Substitutions in a nanobody against a Streptosporangiales regulatory protein

The target was a regulatory protein from Streptosporangiales, possibly a single domain of it: MRTIPIPVDTSKLVITCVKAPKPRLLNKDTGEIKTDKHGNTVYEVTVSVEDEFGRIELVKIGTSGEPPISAGQQVNPTGLVGYVWEIAGRWGISYRAAALLPVDTEPLRV

The starting nanobody, numbered sequentially along its chain, was: DVQLQASGGGSVQAGGSLRLSCVASQNINTDYLLGWYRQVPGSQRERVALIILDIAMYAGSVEGRFTISRDNAKNSIYLQMNNLKPEDSAVYYCRASGRGSYWGQGTQVTVSS

Predicted starting complex, target first:
């Protein structure tokens, strides 16, 4: 689906914060920061996603406002959705979450 | 399939050092996670030291004592373990994971008082 966000079921995924939240850039050349429709800064978090078979993928998740997570923490995203995009024959999925919260587990140290 | 061979375990007194090595049968540069886990009998494997996106991450219990590194030319992952404690005694397993998940067979580390 390209117009309708794709809900992501995270119940069988282990998600770990790899890079601390940072403001998402709208334009990397100018440093302009992306905001949501309410004017809140959109933050980008790089996470590792491990499935039940031990496969791992690196994913960037956008969220409005600074999430209370740091590198090494396990993350519980709520309202996680994927937006399919396509530009000039290239395509991908942009991920957004309503919230990114730490899981009560022993964090890794960076 | 990637085959991982771990070595370098042994017996050492508390305060001693060991260096573990893990050699992969093929190039592991495209794997997203490289690391070391350990397991005491009757317990689940626990994370010890991981490299994710070239960022080293450590369990709190080994921070400042253990150092993970890699040598891409040798398809190898290392764990330098300093100031070893009896609670570090375990079988240590190396891991490489991306599209698949691969584990070494383990190497025993025994730290005596």
């Amino acid at each position: 689906m390209r117009t309708i966000p794709i809900p992501v079921d995270t119940s069988k995924l282990v998600i770990t914060c790899v890079k601390a939240p940072k403001p998402r850039l709208l334009n990397k050349d100018t440093g302009e920061i992306k905001t949501d429709k309410h004017g809140n800064t959109v933050y980008e978090v790089t996470v590792s996603v491990e499935d039940e078979f031990g496969r791992i993928e690196l994913v960037k998740i956008g969220t409005s406002g600074e999430p209370p997570i740091s590198a090494g923490q396990q993350v519980n995203p709520t309202g996680l959705v994927g937006y399919v995009w396509e530009i000039a024959g290239r395509w991908g999925i942009s991920y957004r979450a309503a919230a990114l919260l730490p899981v009560d587990t022993e964090p890794l140290r960076v | 399939d990637v085959q991982l061979q771990a070595s370098g375990g042994g017996s050492v007194q508390a305060g001693g050092s060991l260096r573990l090595s893990c050699v992969a049968s093929q190039n592991i540069n495209t794997d997203y996670l490289l690391g070391w886990y350990r397991q005491v009998p009757g317990s689940q494997r626990e994370r010890v030291a991981l490299i994710i996106l070239d960022i080293a991450m450590y369990a709190g219990s080994v921070e400042g004592r253990f150092t993970i590194s890699r040598d891409n030319a040798k398809n190898s992952i290392y764990l330098q373990m300093n100031n070893l404690k009896p609670e570090d005694s375990a079988v240590y397993y190396c891991r490489a994971s991306g599209r698949g998940s691969y584990w070494g067979q383990g190497t025993q580390v025994t730290v005596s008082s």

All structures and binding effects described here were computed, and none was measured.

The first candidate carried p.Arg99Tyr/p.Ser101Gln in the binder's CDR3, where Arg99 had grazed target Arg55 and Ser101 had rested against target Gly54. Engineered into the starting design, the pair loosened predicted binding. Tyr99 found no steady partner, and Gln101 only brushed target Glu50, Phe53 and Gly54. Binder Tyr32 left target Ile56, Glu57 and Leu58, but contacts formed elsewhere, so the cause was unclear.

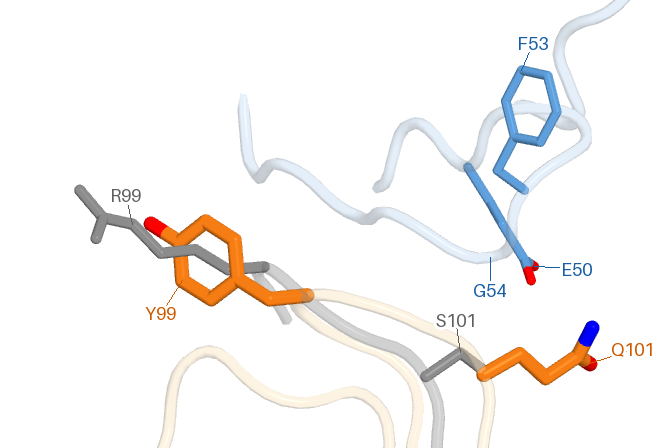
The p.Arg99Tyr/p.Ser101Gln substitutions near target Glu50, Phe53 and Gly54, with old side chains gray, new ones orange and target residues blue. Here and below, any dashes link polar atoms that lie close in one sampled model; the text counts only contacts that most of the models share.

The next candidate, p.Asp31Glu/p.Ser101Gln, paired the same glutamine with a change at CDR1 Asp31, which had no steady contact. In this variant, the modelled interaction was strengthened, and it became the running best. Glu31 reached target Leu58, and Gln101 lay against target Gly54. As before, binder Tyr32 disengaged while binder Leu50 and Ile52 met target Leu108 and Leu58, respectively. Glutamate's extra methylene may have helped it cover the leucine.

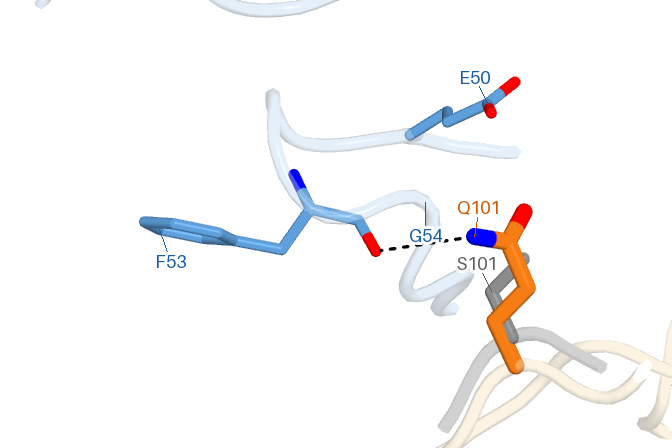
The p.Ser101Gln substitution beside target Glu50, Phe53 and Gly54.

Before p.Glu31Ile/p.Leu50Ile/p.Ser97Tyr, binder Glu31 and Leu50 touched target Leu58 and Leu108, respectively, while CDR3 Ser97 hydrogen-bonded to the backbone of target Gly54 and touched Ile56. In models of the complex, the variant bound far less favorably than the running best. Ile50 kept its contact, but Ile31 had none. Tyr97 lay against target Arg55 and Ile56 and bonded to the Ile56 backbone, which binder Gly98 released. The ring may have crowded the loop off this strand.

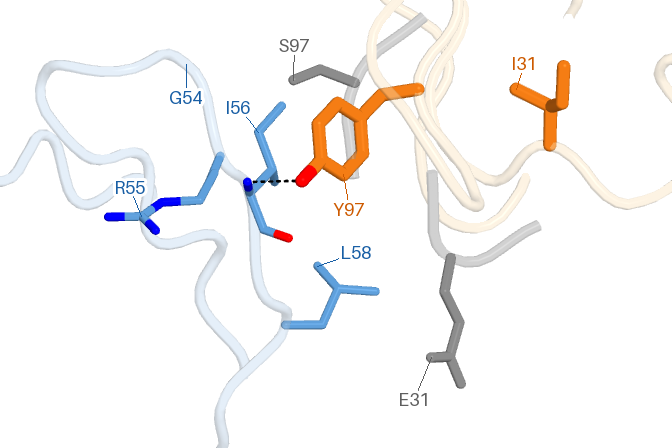
The p.Ser97Tyr and p.Glu31Ile substitutions with target Gly54, Arg55, Ile56 and Leu58.

The candidate p.Leu33Ser/p.Tyr58Phe/p.Arg99Gly altered all three CDRs. Binder Leu33 had leaned on target Ile56, Tyr58 had shared a backbone hydrogen bond with target Arg109, and Arg99 had skimmed target Arg55 and Ile56. As a result of these substitutions, much predicted affinity was lost. No reliable complex emerged, leaving the cause open, although serine would offer Ile56 little nonpolar cover.

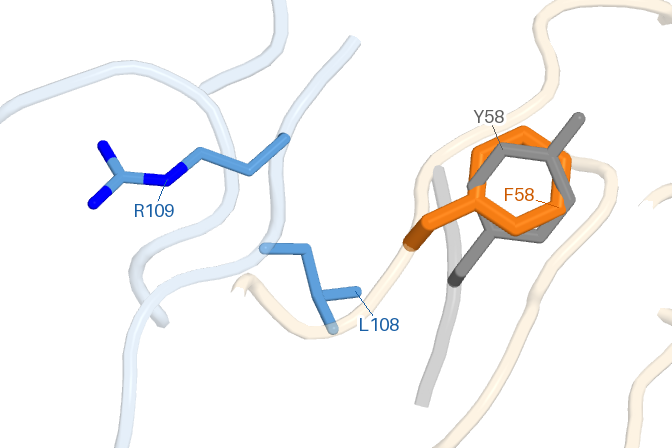
The p.Tyr58Phe substitution near target Leu108 and Arg109.

Next, p.Ile52Val/p.Tyr58Ala shortened two CDR2 residues: Ile52, which touched target Val18 and Leu58, and Tyr58, the backbone partner of target Arg109. If these changes were made, the binder was expected to bind far worse. Its placement became uncertain. Valine may have underfilled the hydrophobic patch, or the tyrosine ring may have been needed to hold its backbone in position.

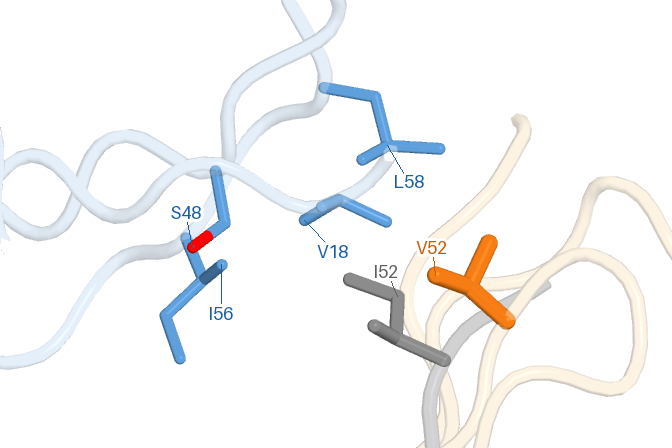
The p.Ile52Val substitution among target Val18, Ser48, Ile56 and Leu58.

In p.Tyr58Asn/p.Arg95Ala/p.Ser97Leu, binder Tyr58 was replaced along with CDR3 Arg95 and Ser97. Both of the latter hydrogen-bonded to the backbone of target Gly54, and Arg95 also formed a salt bridge with target Glu50. With these substitutions, the predicted association seemed to deteriorate sharply, and no dependable pose remained. Neither alanine nor leucine can make side-chain hydrogen bonds, so a polar anchor had probably been removed.

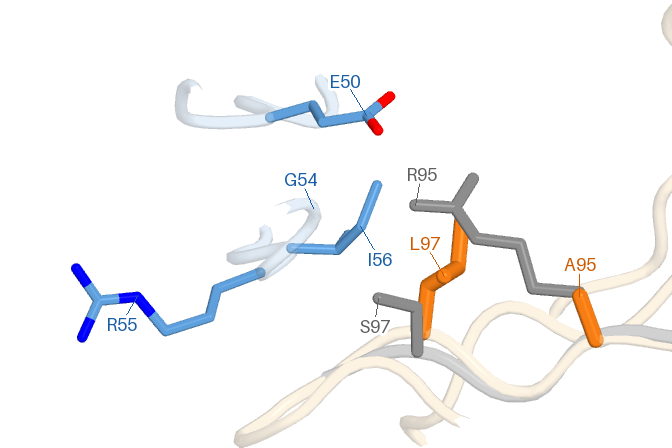
The p.Ser97Leu and p.Arg95Ala substitutions, overlaid on the earlier pose, with target Glu50, Gly54, Arg55 and Ile56.

The candidate p.Leu53Phe/p.Tyr58His/p.Ser97Leu changed CDR2 Leu53, which touched target Leu58, together with binder Tyr58 and Ser97, the hydrogen-bond partners of target Arg109 and Gly54. Engineered into the running best, the set greatly loosened predicted binding. The binder could not be placed with confidence even though it retained Arg95. Added bulk at 53 or 97 was plausibly responsible, as was the loss of the tyrosine.

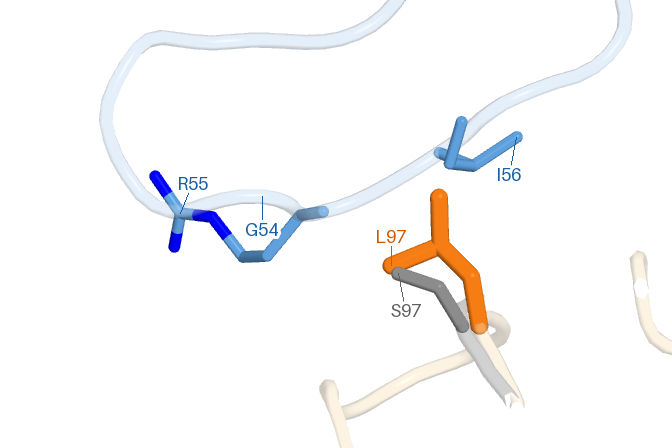
The p.Ser97Leu substitution, overlaid on the earlier pose, with target Gly54, Arg55 and Ile56.

Three consecutive CDR3 residues changed in p.Gly98Arg/p.Arg99Tyr/p.Gly100Ser. Gly98 had bonded backbone to backbone with target Ile56, Arg99 had brushed target Arg55 and Ile56, and Gly100 had no steady partner. In this variant, the modelled interaction was roughly preserved, and the running best stood. Arg98 kept the backbone bond, while Tyr99 and Ser100 merely grazed target Arg55. This stretch apparently worked through its main chain, leaving its side chains freer to vary.

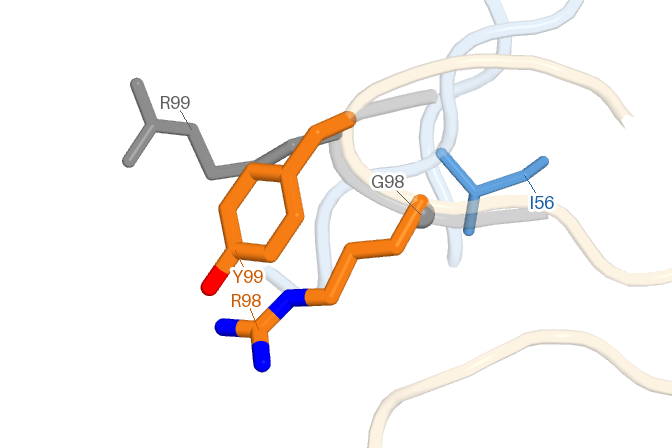
The p.Gly98Arg and p.Arg99Tyr substitutions near target Ile56.

The pair p.Ile55Val/p.Ser97Ala trimmed CDR2 Ile55, which lay against target Val18 and Lys19, and binder Ser97, which met target Gly54 and Ile56. In models of the complex, the variant bound about as favorably as the running best and was not adopted. Val55 kept the isoleucine's contacts, and Ala97 still touched target Ile56 without the hydrogen bond to Gly54. Small size thus seemed to matter more at 97 than the hydroxyl.

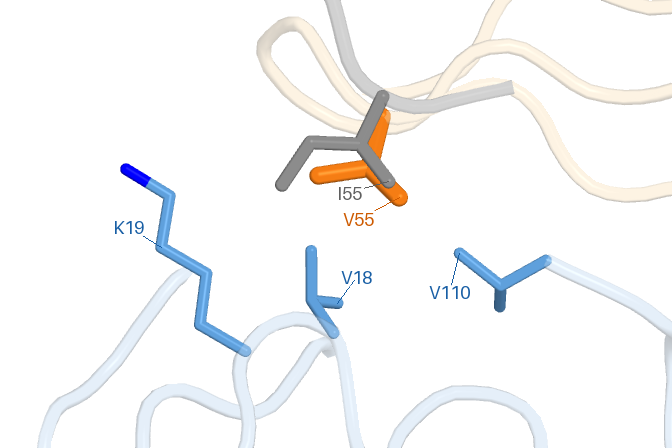
The p.Ile55Val substitution beside target Val18, Lys19 and Val110.

The candidate p.Leu33Glu/p.Gly98Arg/p.Gln101Glu placed charges where binder Leu33 and Gly98 had engaged target Ile56 and Gln101 had touched target Gly54. As a result, predicted affinity was lost. The binder shifted, neither new glutamate held a steady contact, and Arg98 bonded to the backbone of target Gly54 instead of Ile56. Since Arg98 had been tolerated earlier, the acids were likelier causes: one faced a nonpolar side chain, and the other lay near the acidic target Glu50.

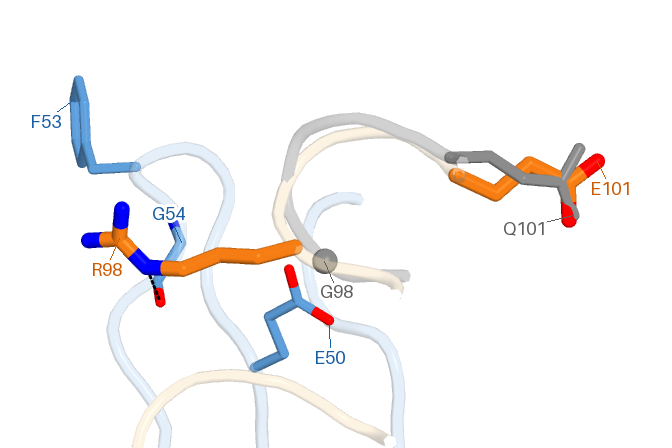
The p.Gly98Arg and p.Gln101Glu substitutions with target Glu50, Phe53 and Gly54, the old binder overlaid on the new pose.

Before p.Ile52Thr/p.Tyr58Arg/p.Gln101Lys, binder Ile52 touched target Val18 and Leu58, Tyr58 paired with target Arg109, and Gln101 rested on target Gly54. If these substitutions were made, the binder was expected to bind much worse. No convincing arrangement was found. Threonine would bring a smaller, polar group to the hydrophobic patch, and arginine a like charge near target Arg109, but their effects could not be separated.

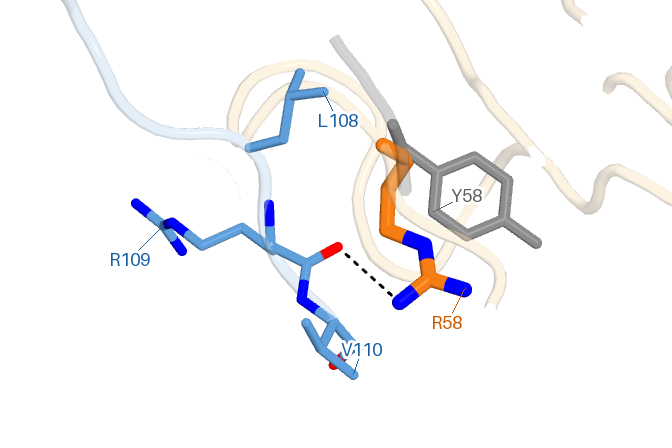
The p.Tyr58Arg substitution near target Leu108, Arg109 and Val110.

The candidate p.Ile55Val/p.Gln101Glu revisited binder Ile55, next to target Val18 and Lys19, and binder Gln101, next to target Gly54. With this pair, the modelled association seemed to deteriorate greatly. The pose moved, taking Val55 to target Val18, Ala71 and Gly72 and binder Arg47 and Leu50 away from target Leu108. Glu101 again had no steady partner. Because Val55 had been tolerated before, repulsion between Glu101 and target Glu50 was a plausible explanation.

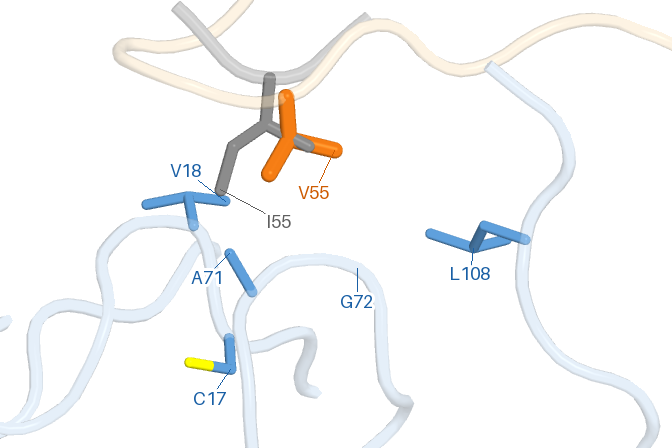
The p.Ile55Val substitution with target Cys17, Val18, Ala71, Gly72 and Leu108, the old binder overlaid on the new pose.

In p.Ile28Leu/p.Ile55Val/p.Gly98Arg, CDR1 Ile28 had no steady contact, binder Ile55 had touched target Val18 and Lys19, and binder Gly98 had paired with target Ile56. Engineered into the running best, the three tightened predicted binding and were carried forward. Leu28 remained unengaged, Val55 touched only target Val18, and Arg98 kept the backbone bond. Binder Leu53 now reached target Val18 and Lys19, and binder Arg99 formed a salt bridge with target Glu57, although Ser97 left target Ile56. A closer fit of the neighbors may have explained the gain, which could not be assigned to one substitution.

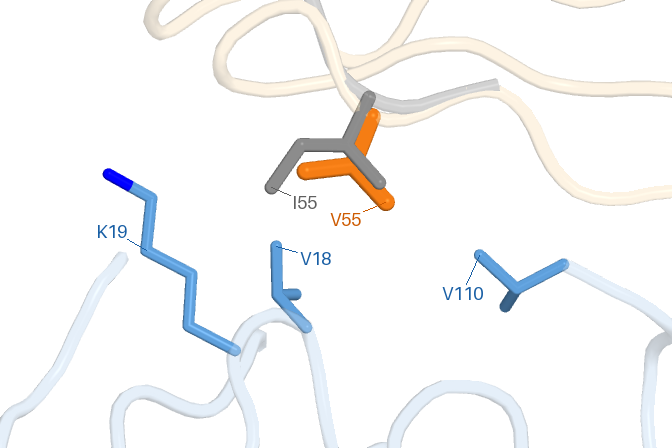
The p.Ile55Val substitution beside target Val18, Lys19 and Val110.

The pair p.Leu28Pro/p.Arg99Tyr replaced the binder's unengaged Leu28 and its Arg99, the partner of target Glu57. In this variant, the predicted interaction was about preserved, and the running best was retained. Pro28 made no steady contact, Tyr99 just brushed target Arg55, and binder Arg98 gained a hydrogen bond to the backbone of target Ile56. The salt bridge was apparently dispensable, or the new bond offset its loss.

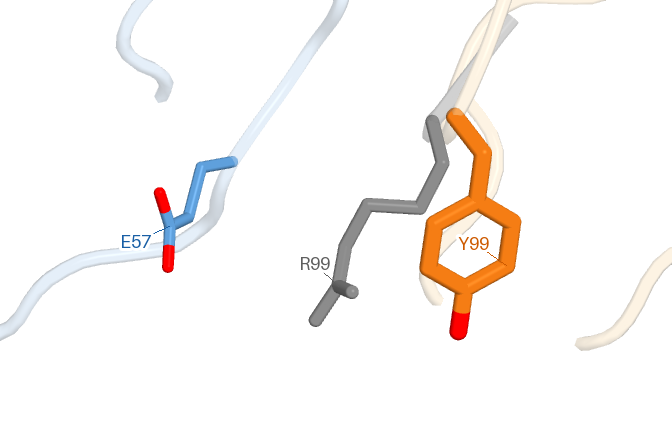
The p.Arg99Tyr substitution near target Glu57.

The candidate p.Tyr58Trp/p.Arg95Trp/p.Ser97Val enlarged binder Tyr58, paired with target Arg109, and replaced Arg95 and Ser97, which had together held target Glu50 and Gly54. In models of the complex, it bound far less favorably than the running best. Trp58 kept the backbone bond and lay against target Arg109 and Val110. The pose shifted, however, with Trp95 on target Ile56, Val97 on target Glu57, and binder Leu33 parted from Ile56. Nonpolar contacts seemingly could not replace the charged anchor.

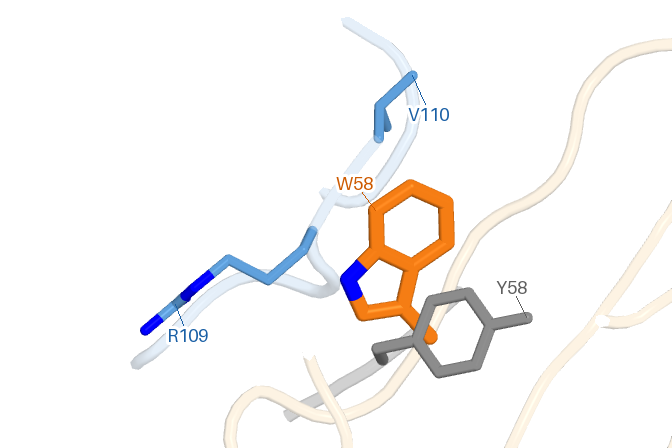
The p.Tyr58Trp substitution beside target Arg109 and Val110.

Before p.Leu33Phe/p.Leu53Glu/p.Ser97Glu, binder Leu33 touched target Ile56, Leu53 spanned target Val18, Lys19 and Leu58, and Ser97 bonded to target Gly54. As a result of these substitutions, a large part of the predicted affinity was lost, and the binding mode became indeterminate. Despite the nearby lysine, Glu53 probably suited its largely nonpolar surroundings poorly, while Phe33 and Glu97 may have been too large.

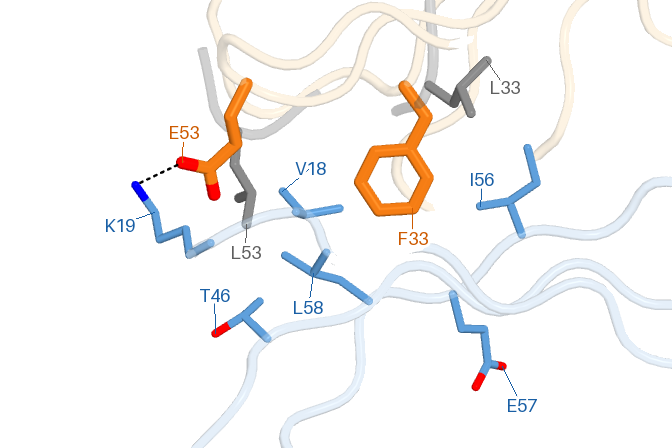
The p.Leu53Glu and p.Leu33Phe substitutions with target Val18, Lys19, Thr46, Ile56, Glu57 and Leu58.

The pair p.Leu53Asn/p.Ser97Lys again changed the binder leucine lying across target Val18, Lys19 and Leu58 and the serine bonded to target Gly54. If both were made, the binder was expected to bind far worse. No trustworthy pose was obtained. Asparagine would supply less hydrophobic surface, and the similar outcomes with lysine and glutamate at 97 were consistent with a limit on size whatever the charge.

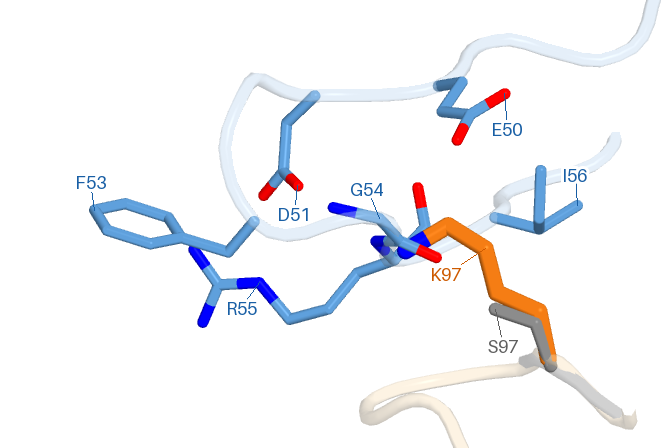
The p.Ser97Lys substitution, overlaid on the earlier pose, with target Glu50, Asp51, Phe53, Gly54, Arg55 and Ile56.

The candidate p.Leu53Phe/p.Tyr58Asp altered the same binder leucine, on target Val18, Lys19 and Leu58, along with the tyrosine paired with target Arg109. With these substitutions, the predicted association seemed to deteriorate severely, and the complex could not be modelled reliably. A rigid ring may have fitted poorly at 53, or aspartate may have failed to support the backbone at 58 despite the neighboring positive charge.

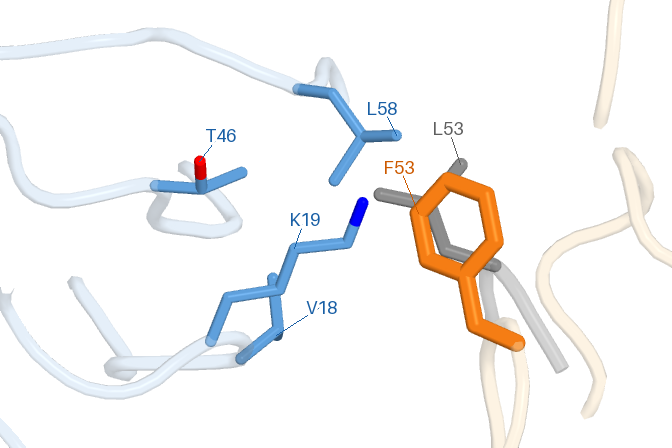
The p.Leu53Phe substitution among target Val18, Lys19, Thr46 and Leu58.

The best design overall carried p.Ile28Leu/p.Asp31Glu/p.Ile55Val/p.Gly98Arg/p.Ser101Gln and was predicted, with a confidently modelled interface, to bind far better than the start: DVQLQASGGGSVQAGGSLRLSCVASQNLNTEYLLGWYRQVPGSQRERVALIILDVAMYAGSVEGRFTISRDNAKNSIYLQMNNLKPEDSAVYYCRASRRGQYWGQGTQVTVSS

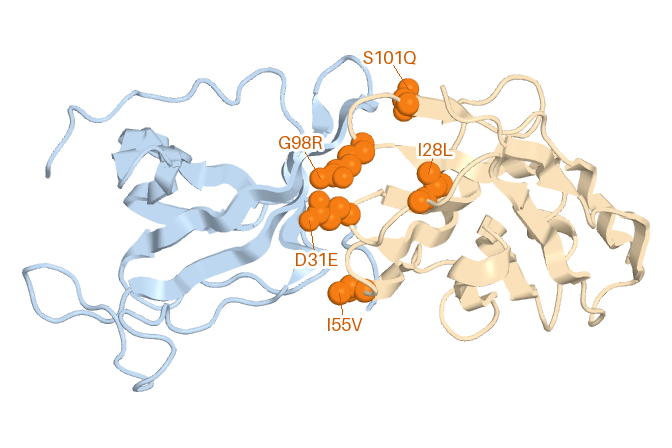
The final complex, with the target pale blue, the binder pale orange and the side chains that differ from the start as orange spheres.

Against this target, the predictions favored aliphatic side chains over its nonpolar strand surface: binder Leu33 on target Ile56, and Ile52, Leu53 and valine or isoleucine at 55 around target Val18, Lys19 and Leu58, with binder Glu31 also reaching Leu58. Near the target's C terminus, binder Arg47, Leu50 and Met57 covered Leu108, while Tyr58 and Glu63 held Arg109 by a backbone bond and a salt bridge. In CDR3, the predictions favored Arg95 opposite target Glu50 and Gly54, a small serine or alanine at 97, a backbone at 98 paired with target Ile56, and neutral glutamine at 101. Binder positions 28 and 99 appeared more permissive.

The predictions disfavored polar or aromatic replacements at binder positions 33 and 53, smaller residues at 52, anything tried that was larger than serine at 97, glutamate at 101, and loss of Arg95 or Tyr58. Because every substitution came with others, these preferences were inferred from recurring patterns and remained unproven for any single position.